The starting design was a 91-residue minibinder modelled against an adhesin domain-containing protein from Altibacter.

Target sequence: MTAQKILEKEWAATGMHSVILQSDVLYNVQIFSEEVNTISLLTTIEGETFENVLIEATEKAGVLHLSLGYSPFFIPENDKLAAHKVLGIEMVLRVPKDFSVSVQSALASVMAKGTFTHLEVALAQGDCEVFQFLGNATLQTLTGAIMVYAKQGVSGIATSQTGEVLNVLPANGDYKIHAESRTGTIQLLQTK

Starting design: VSEDDRPLGELTPEERARRQAKIHKGIQLADRILADPEYAGFTMEEKRAVFEEQLAELAAANDFGPSVRKLHRDVFEWKLRQHMKEVARAQ

Computed backbone of the complex, before any changes:
Amino acid sequence: MTAQKILEKEWAATGMHSVILQSDVLYNVQIFSEEVNTISLLTTIEGETFENVLIEATEKAGVLHLSLGYSPFFIPENDKLAAHKVLGIEMVLRVPKDFSVSVQSALASVMAKGTFTHLEVALAQGDCEVFQFLGNATLQTLTGAIMVYAKQGVSGIATSQTGEVLNVLPANGDYKIHAESRTGTIQLLQTK
Amino acid sequence: VSEDDRPLGELTPEERARRQAKIHKGIQLADRILADPEYAGFTMEEKRAVFEEQLAELAAANDFGPSVRKLHRDVFEWKLRQHMKEVARAQ
Repeated sequence: MTAQKILEKEWAATGMHSVILQSDVLYNVQIFSEEVNTISLLTTIEGETFENVLIEATEKAGVLHLSLGYSPFFIPENDKLAAHKVLGIEMVLRVPKDFSVSVQSALASVMAKGTFTHLEVALAQGDCEVFQFLGNATLQTLTGAIMVYAKQGVSGIATSQTGEVLNVLPANGDYKIHAESRTGTIQLLQTK
Repeated sequence: VSEDDRPLGELTPEERARRQAKIHKGIQLADRILADPEYAGFTMEEKRAVFEEQLAELAAANDFGPSVRKLHRDVFEWKLRQHMKEVARAQ
């Protein structure tokens, strides 16, 4: 049995065009582009001692900056066995269609779906999967895999220093994916 | 087989918590090295060497398995690259 805490936050999309998410404590991020007029963030924290988790949000120049981390000064007073029992942190980010979204995370795997002006993902070992994609993207991992199912009109360039690359997208198009990894595999495919 | 090398779905909540603590400790180490004024003038190679030495000590003290040690080397490399981009923009 594990405890679970759910945090919900919402922002009006008026005057906004981008979200930037940075976190070293997330394990999974899902990003959906939808026909909505709000930015919504659902955070699920599995485990105990949830007070250690801080979500900071600032708005500047039409960009919502989101960061998630642990308090650097948390010291559990009387619970040696329960200290630091955060077992997993996952986020679901929903944005209006044609938003730009950037995710930078040392630990997370990312799944995204839909239409974006620009989707930027920078990961280390985590995987990046993108479905029903339309728009521009810059996708980078060190060792994580990159897989994209793109709609018609999306072109792609993919390079991996040592991983296998399968790119069936045209080299030119109205929209462009630039995918890069050091050792991860890359697949740029057409969505059905 | 170390709990650090088994799939997450096979771990008990208690085993997962221990793995998460090991992950958190390594990330704190990476952040401290990159923020420490003592190392600000070090090259990337020198910063890697400092991290590897301190990671070895942390791993021994906390029983990091091979997968956690590899994770931290990849995470430090990722953070180092982001850090050097930030330094370059500030100059």

The binder met the target through its first and third helices. The first lay along the target's Tyr27, Tyr70 and Leu87, while the third covered the target's Gln104–Leu107 and Ala122–Gln125 stretches and reached Leu142 and Arg182.

All structures and outcomes here were computed, with each predicted complex judged at its interface, and none was measured. Each variant was made from the baseline, the best design up to that point, and its mutation was dropped unless it improved on it.

## Variant 1: His24→Met

The binder's His24, in the first helix, rested against the target's Tyr70. His24→Met yielded a looser predicted binder. Methionine still reached Tyr70 and added the target's Val25, so the contacts do not explain the decline.

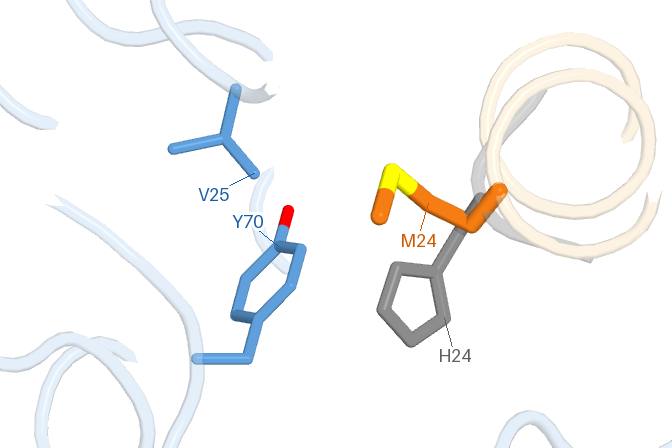
His24→Met beside the target's Val25 and Tyr70, with the old side chain gray, the new one orange and target residues blue. In every panel, a dashed line is a polar contact in that particular model; the text follows the consensus of the predictions, so the two can differ.

## Variant 2: Lys79→Glu

In the third helix, the binder's Lys79 formed a salt bridge with the target's Asp24. With Lys79→Glu, the modelled interaction was severely undermined. No reliable pose emerged, plausibly because the charge reversal turned attraction into repulsion.

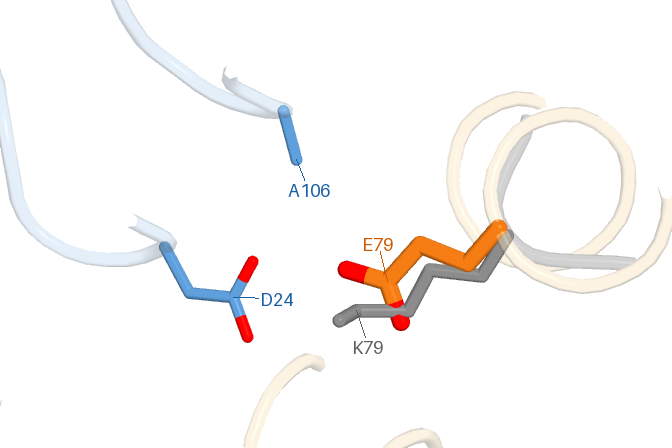
Lys79→Glu near the target's Asp24 and Ala106.

## Variant 3: Val75→Glu

One turn earlier, the binder's Val75 sat against the target's Ala106. The Val75→Glu variant was predicted to bind far less favorably than the baseline. Its placement was uncertain, and a longer, charged side chain probably suited this small nonpolar spot poorly.

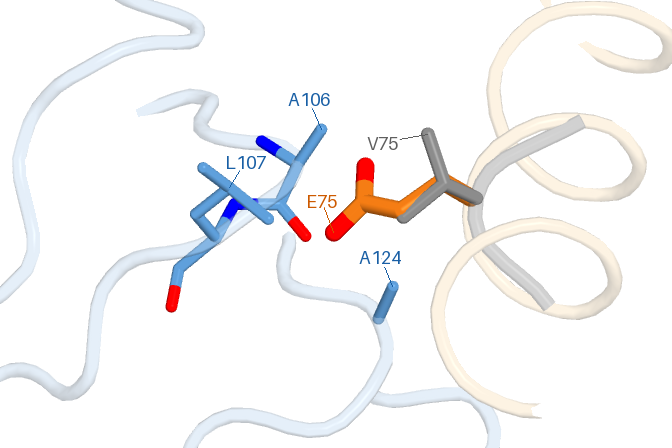
Val75→Glu laid onto the earlier design's pose, with the target's Ala106, Leu107 and Ala124.

## Variant 4: Asp74→Glu

The binder's Asp74 lay against the target's Gln125, hydrogen-bonded to it, and paired with the target's Arg182. Asp74→Glu made the binder a looser predicted partner. Glutamate touched only the target's Thr143, suggesting that one extra methylene carried the carboxylate out of position.

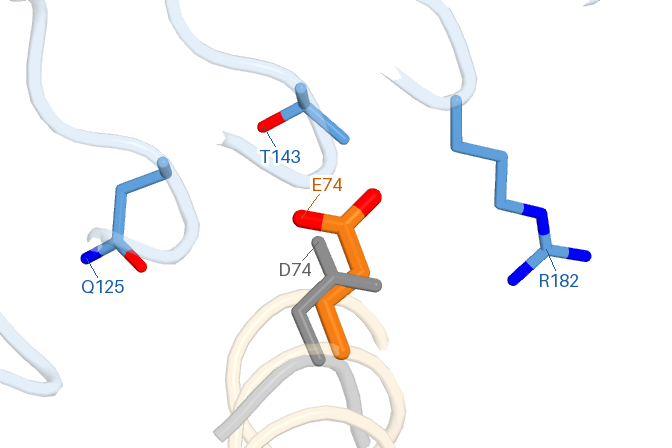
Asp74→Glu with the target's Gln125, Thr143 and Arg182.

## Variant 5: Leu71→Arg

The binder's Leu71, also in the third helix, leaned on the target's Leu107 and Gln125. Leu71→Arg gave a much looser computed binder. The complex could not be placed with confidence, perhaps because a long, charged group had replaced a compact hydrophobic one.

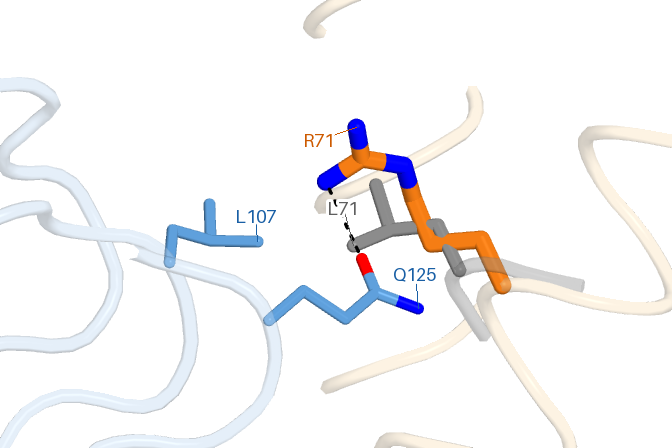
Leu71→Arg beside the target's Leu107 and Gln125.

## Variant 6: Arg16→Asn

In the first helix, the binder's Arg16 made a salt bridge with the target's Glu46 and lay against its Leu87. Arg16→Asn left the predicted interaction essentially undisturbed. Asparagine kept no lasting contact, so the bridge apparently contributed little, as is common for ion pairs exposed to water.

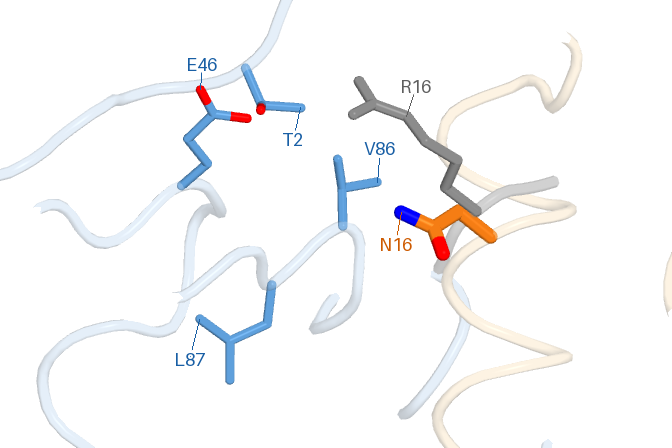
Arg16→Asn with the target's Thr2, Glu46, Val86 and Leu87.

## Variant 7: Arg81→Glu

The binder's Arg81, in the third helix, touched the target's Leu142 and sat near its likewise positive Arg182. The Arg81→Glu variant was predicted to bind more favorably and became the baseline. Glu81 formed a salt bridge with Arg182, as did the binder's Glu77, while the binder's Asp74 gave up its own. Replacing repulsion with attraction was the likely benefit.

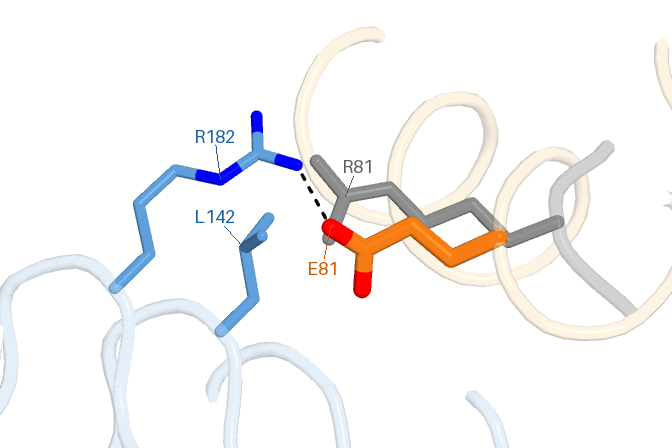
Arg81→Glu near the target's Leu142 and Arg182.

## Variant 8: His24→Met

The binder's His24, still against the target's Tyr70, was mutated again with Glu81 in place. His24→Met left the binder about the same as a predicted partner. Methionine touched the target's Val25, Tyr70 and now Pro76. That added contact may have offset the earlier penalty, but methionine offered no advantage in either background.

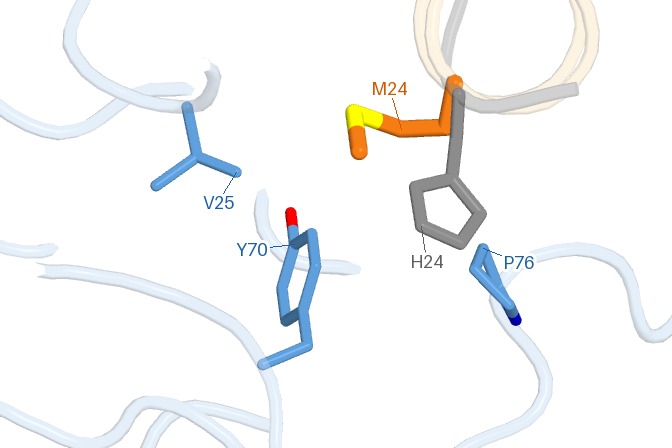
His24→Met with the target's Val25, Tyr70 and Pro76.

## Variant 9: Leu8→Ala

The binder's Leu8 lay in a loop and made no persistent contact with the target. Leu8→Ala produced a looser modelled binder. Alanine made none either, but the binder's Asp74 lost its packing against the target's Gln125, and the binder's Glu77 left the target's Leu142. Leucine may have supported the binder's own fold, though the contacts cannot establish this.

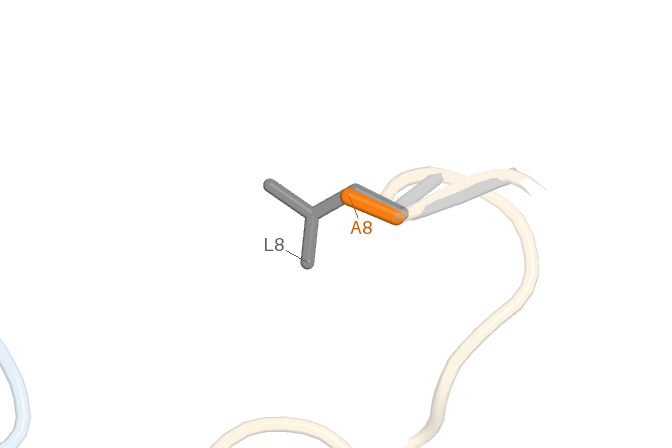
Leu8→Ala, with the old binder laid onto the new pose and no target residue close enough to draw.

## Variant 10: Trp78→Met

The binder's Trp78 spread across the target's Gln104–Ala106 and Ala122–Ala124, and hydrogen-bonded to the backbone of its Leu123. Trp78→Met badly undermined the computed interaction. No dependable pose was found. Methionine has neither the broad indole ring nor its NH donor, and both probably helped seat the third helix.

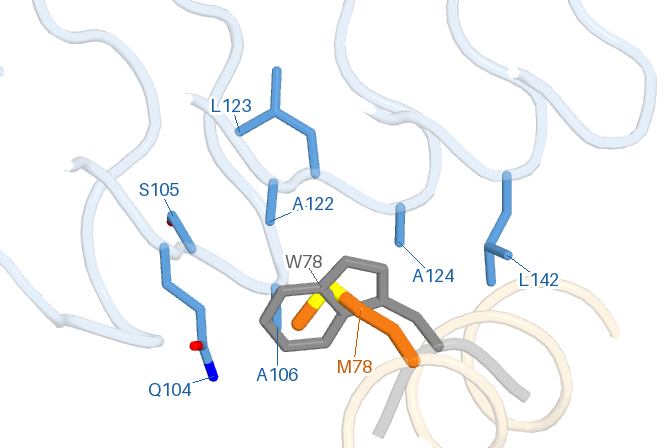
Trp78→Met with the target's Gln104–Ala106, Ala122–Ala124 and Leu142.

## Variant 11: Leu71→Arg

The binder's Leu71, still touching the target's Leu107 and Gln125, was revisited in the Glu81 baseline. The Leu71→Arg variant was computed to bind far less favorably. This time arginine settled against Gln125 and hydrogen-bonded to it, but missed Leu107, and the binder's Glu77 lost the target's Leu142. The new bond apparently could not pay for putting a charge in a partly hydrophobic site.

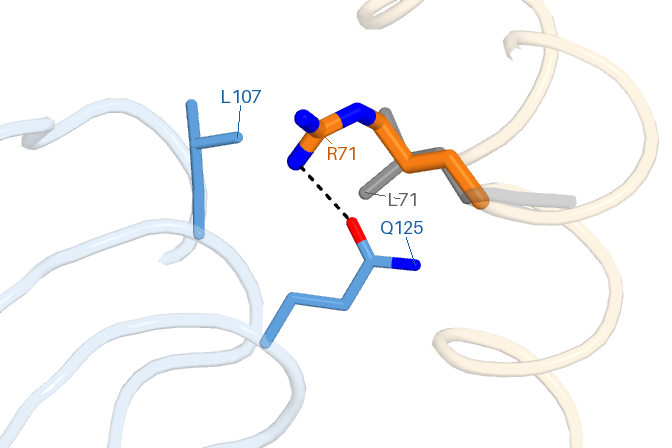
Leu71→Arg in the Glu81 background, with the target's Leu107 and Gln125.

## Variant 12: Leu71→Ile

Next, the same binder leucine beside the target's Leu107 and Gln125 was exchanged for its isomer. With Leu71→Ile, the binder was a roughly unchanged predicted partner. Isoleucine kept only Gln125. Elsewhere, the binder's Ala21 gained the target's Ala83, while its Arg16, Ile27 and Asp74 lost packing against the target's Leu87, Asp24 and Gln125, respectively. Since both isoleucine and arginine missed Leu107, compact hydrophobic character seemed to matter more than that particular contact.

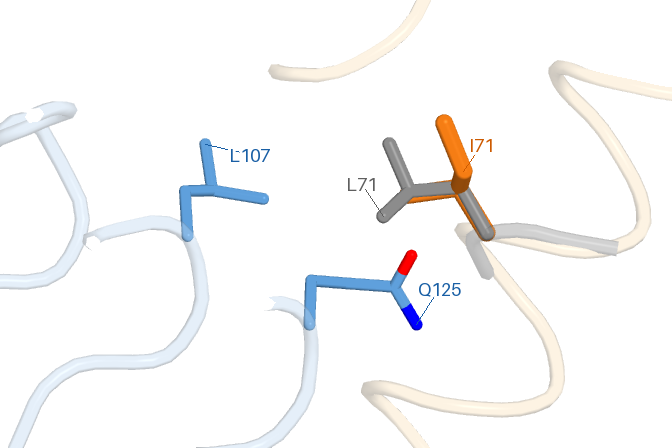
Leu71→Ile beside the target's Leu107 and Gln125.

## Variant 13: Lys79→Arg

The binder's Lys79, paired with the target's Asp24, was replaced by another positive residue. Lys79→Arg yielded a far looser predicted binder. As with glutamate, the pose was unresolved. Charge alone was therefore insufficient, and the site may need lysine's slim shape and small amino group.

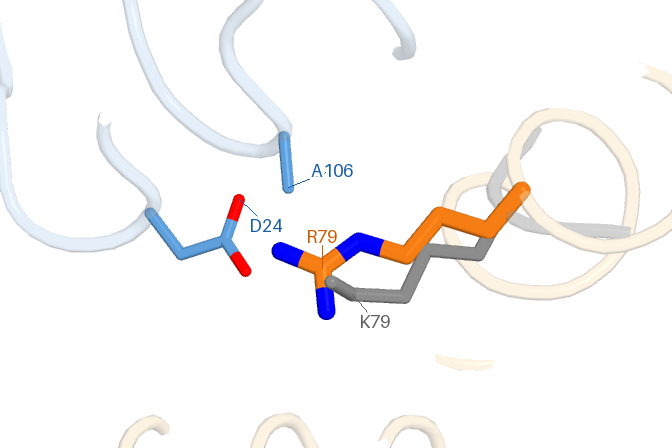
Lys79→Arg laid onto the earlier design's pose, with the target's Asp24 and Ala106.

## Variant 14: Val75→Leu

The binder's Val75, against the target's Ala106, was enlarged by one carbon. Val75→Leu greatly weakened the modelled interaction. Leucine only grazed the target's Ala106 and Ala124. The binder's Gln82 gained the target's Gln104, but its Arg16, Leu71 and Asp74 lost packing against the target's Leu87, Leu107 and Gln125, respectively. Together with the glutamate result, this suggested a space too tight for longer side chains.

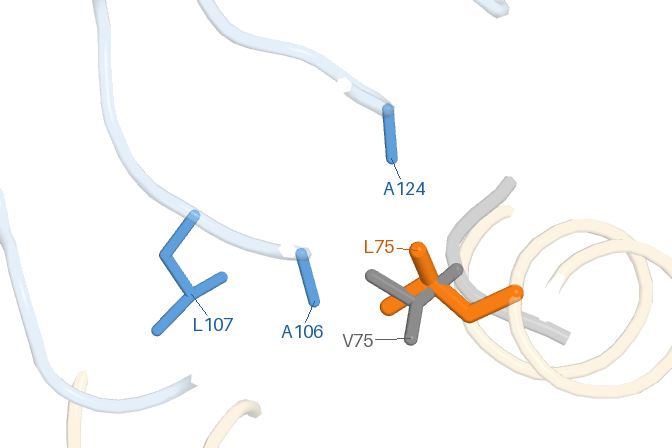
Val75→Leu with the target's Ala106, Leu107 and Ala124.

## Variant 15: Asp74→Tyr

The binder's Asp74 now hydrogen-bonded to the target's Gln125 and nestled against both it and Leu142. The Asp74→Tyr variant was predicted to bind much less favorably than the baseline. It had no trustworthy pose. Glutamate and tyrosine both outreach aspartate, so the bond to Gln125 probably called for a short side chain.

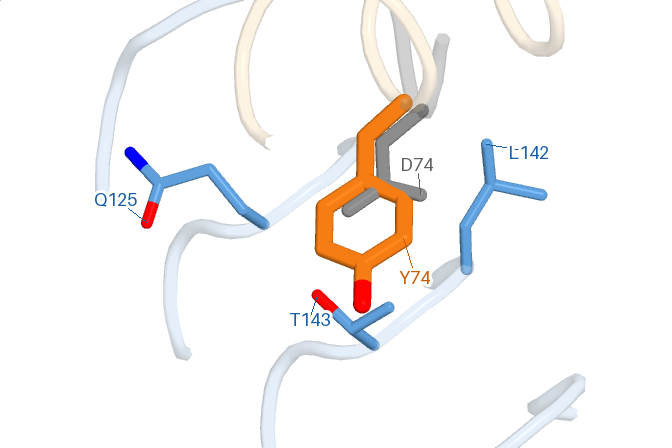
Asp74→Tyr with the target's Gln125, Leu142 and Thr143.

## Variant 16: Gln82→Leu

The binder's Gln82, a turn beyond Trp78, only brushed the target's Ala122. Gln82→Leu made the binder a tighter predicted partner and joined Glu81 in the baseline. Leucine packed against the target's Gln104, and the binder's Lys25 gained a contact with the target's Glu77. A nonpolar side chain likely extended the packed surface around the tryptophan without burying an amide.

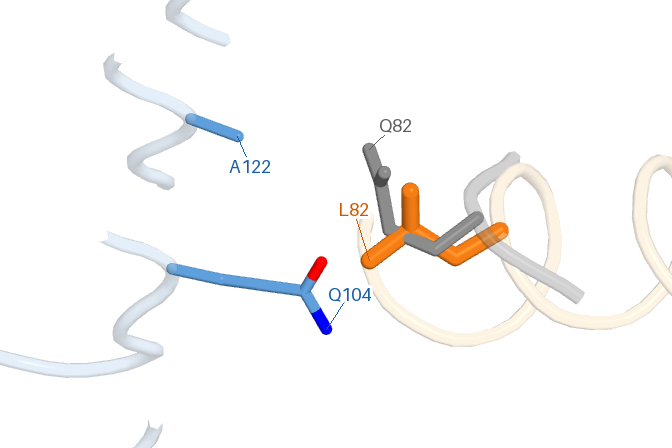
Gln82→Leu near the target's Gln104 and Ala122.

## Variant 17: His72→Asn

The binder's His72, in the third helix, had no stable contact with the target. His72→Asn gave a predicted binder about equivalent to the baseline. Asparagine also stayed clear of the target, which probably explains the tolerance. The binder's Arg48 came near the target's Arg182, a meeting of like charges with no evident cost.

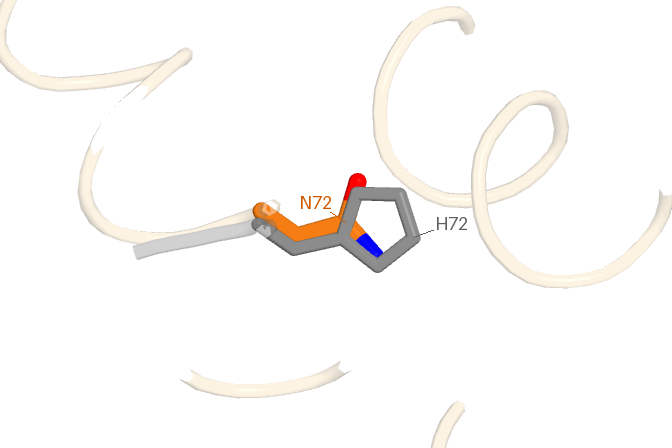
His72→Asn, with no target residue close enough to draw.

## Variant 18: Gln20→Met

In the first helix, the binder's Gln20 lay against the target's Tyr27 and Leu87 and hydrogen-bonded to the Leu87 backbone. Gln20→Met undermined the computed interaction. Methionine retained only the Leu87 packing, and the binder's His24 lost a contact with the target's Pro76. The glutamine amide had probably helped position this helix.

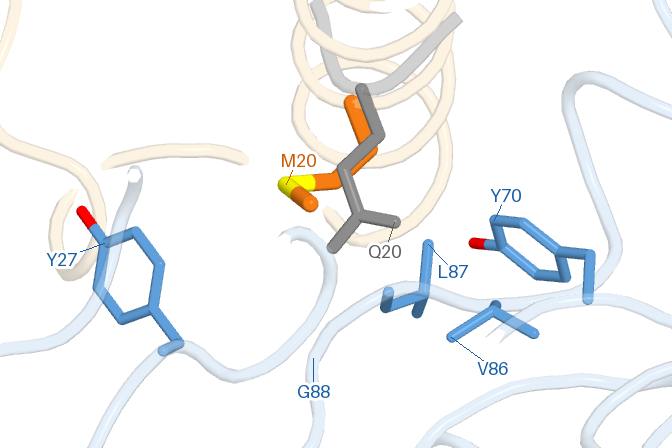
Gln20→Met with the target's Tyr27, Tyr70 and Val86–Gly88.

## What this target favors

The best design carried Arg81→Glu + Gln82→Leu. It was predicted to bind far better than the starting design, with a confidently modelled interface.

Final design: VSEDDRPLGELTPEERARRQAKIHKGIQLADRILADPEYAGFTMEEKRAVFEEQLAELAAANDFGPSVRKLHRDVFEWKLELHMKEVARAQ

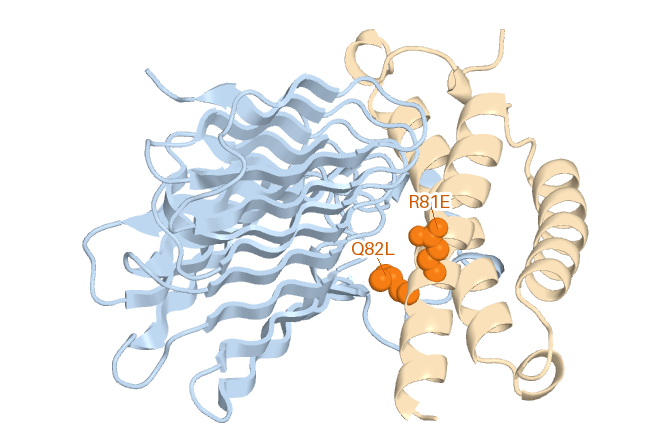
The final complex, with the target pale blue, the binder pale orange and side chains that differ from the start as orange spheres.

The predictions favor an interface carried by the binder's third helix. Its core is a tryptophan at 78, covering the target's Gln104–Ala106 and Ala122–Ala124, and a small valine at 75 against the target's Ala106. Around these, the binder does best with leucine or isoleucine at 71, a short aspartate at 74 for the target's Gln125, and lysine specifically at 79 for the target's Asp24. Further along, glutamate at 81 complements the target's Arg182, and leucine at 82 packs against its Gln104.

In the binder's first helix, the models favor glutamine at 20 for the target's Leu87 backbone and give no reason to trade His24 for methionine. The binder's Arg16 and His72 each tolerated asparagine, whereas its Leu8 appears worth keeping despite lying off the interface.

The predictions argue against longer side chains at binder positions 74 and 75, arginine at 71, 79 or 81, an acid at 79, and a smaller residue at 78. Even conservative mutations were costly at 74, 75 and 79, where the modelled fit seems to depend on exact shape as well as chemistry.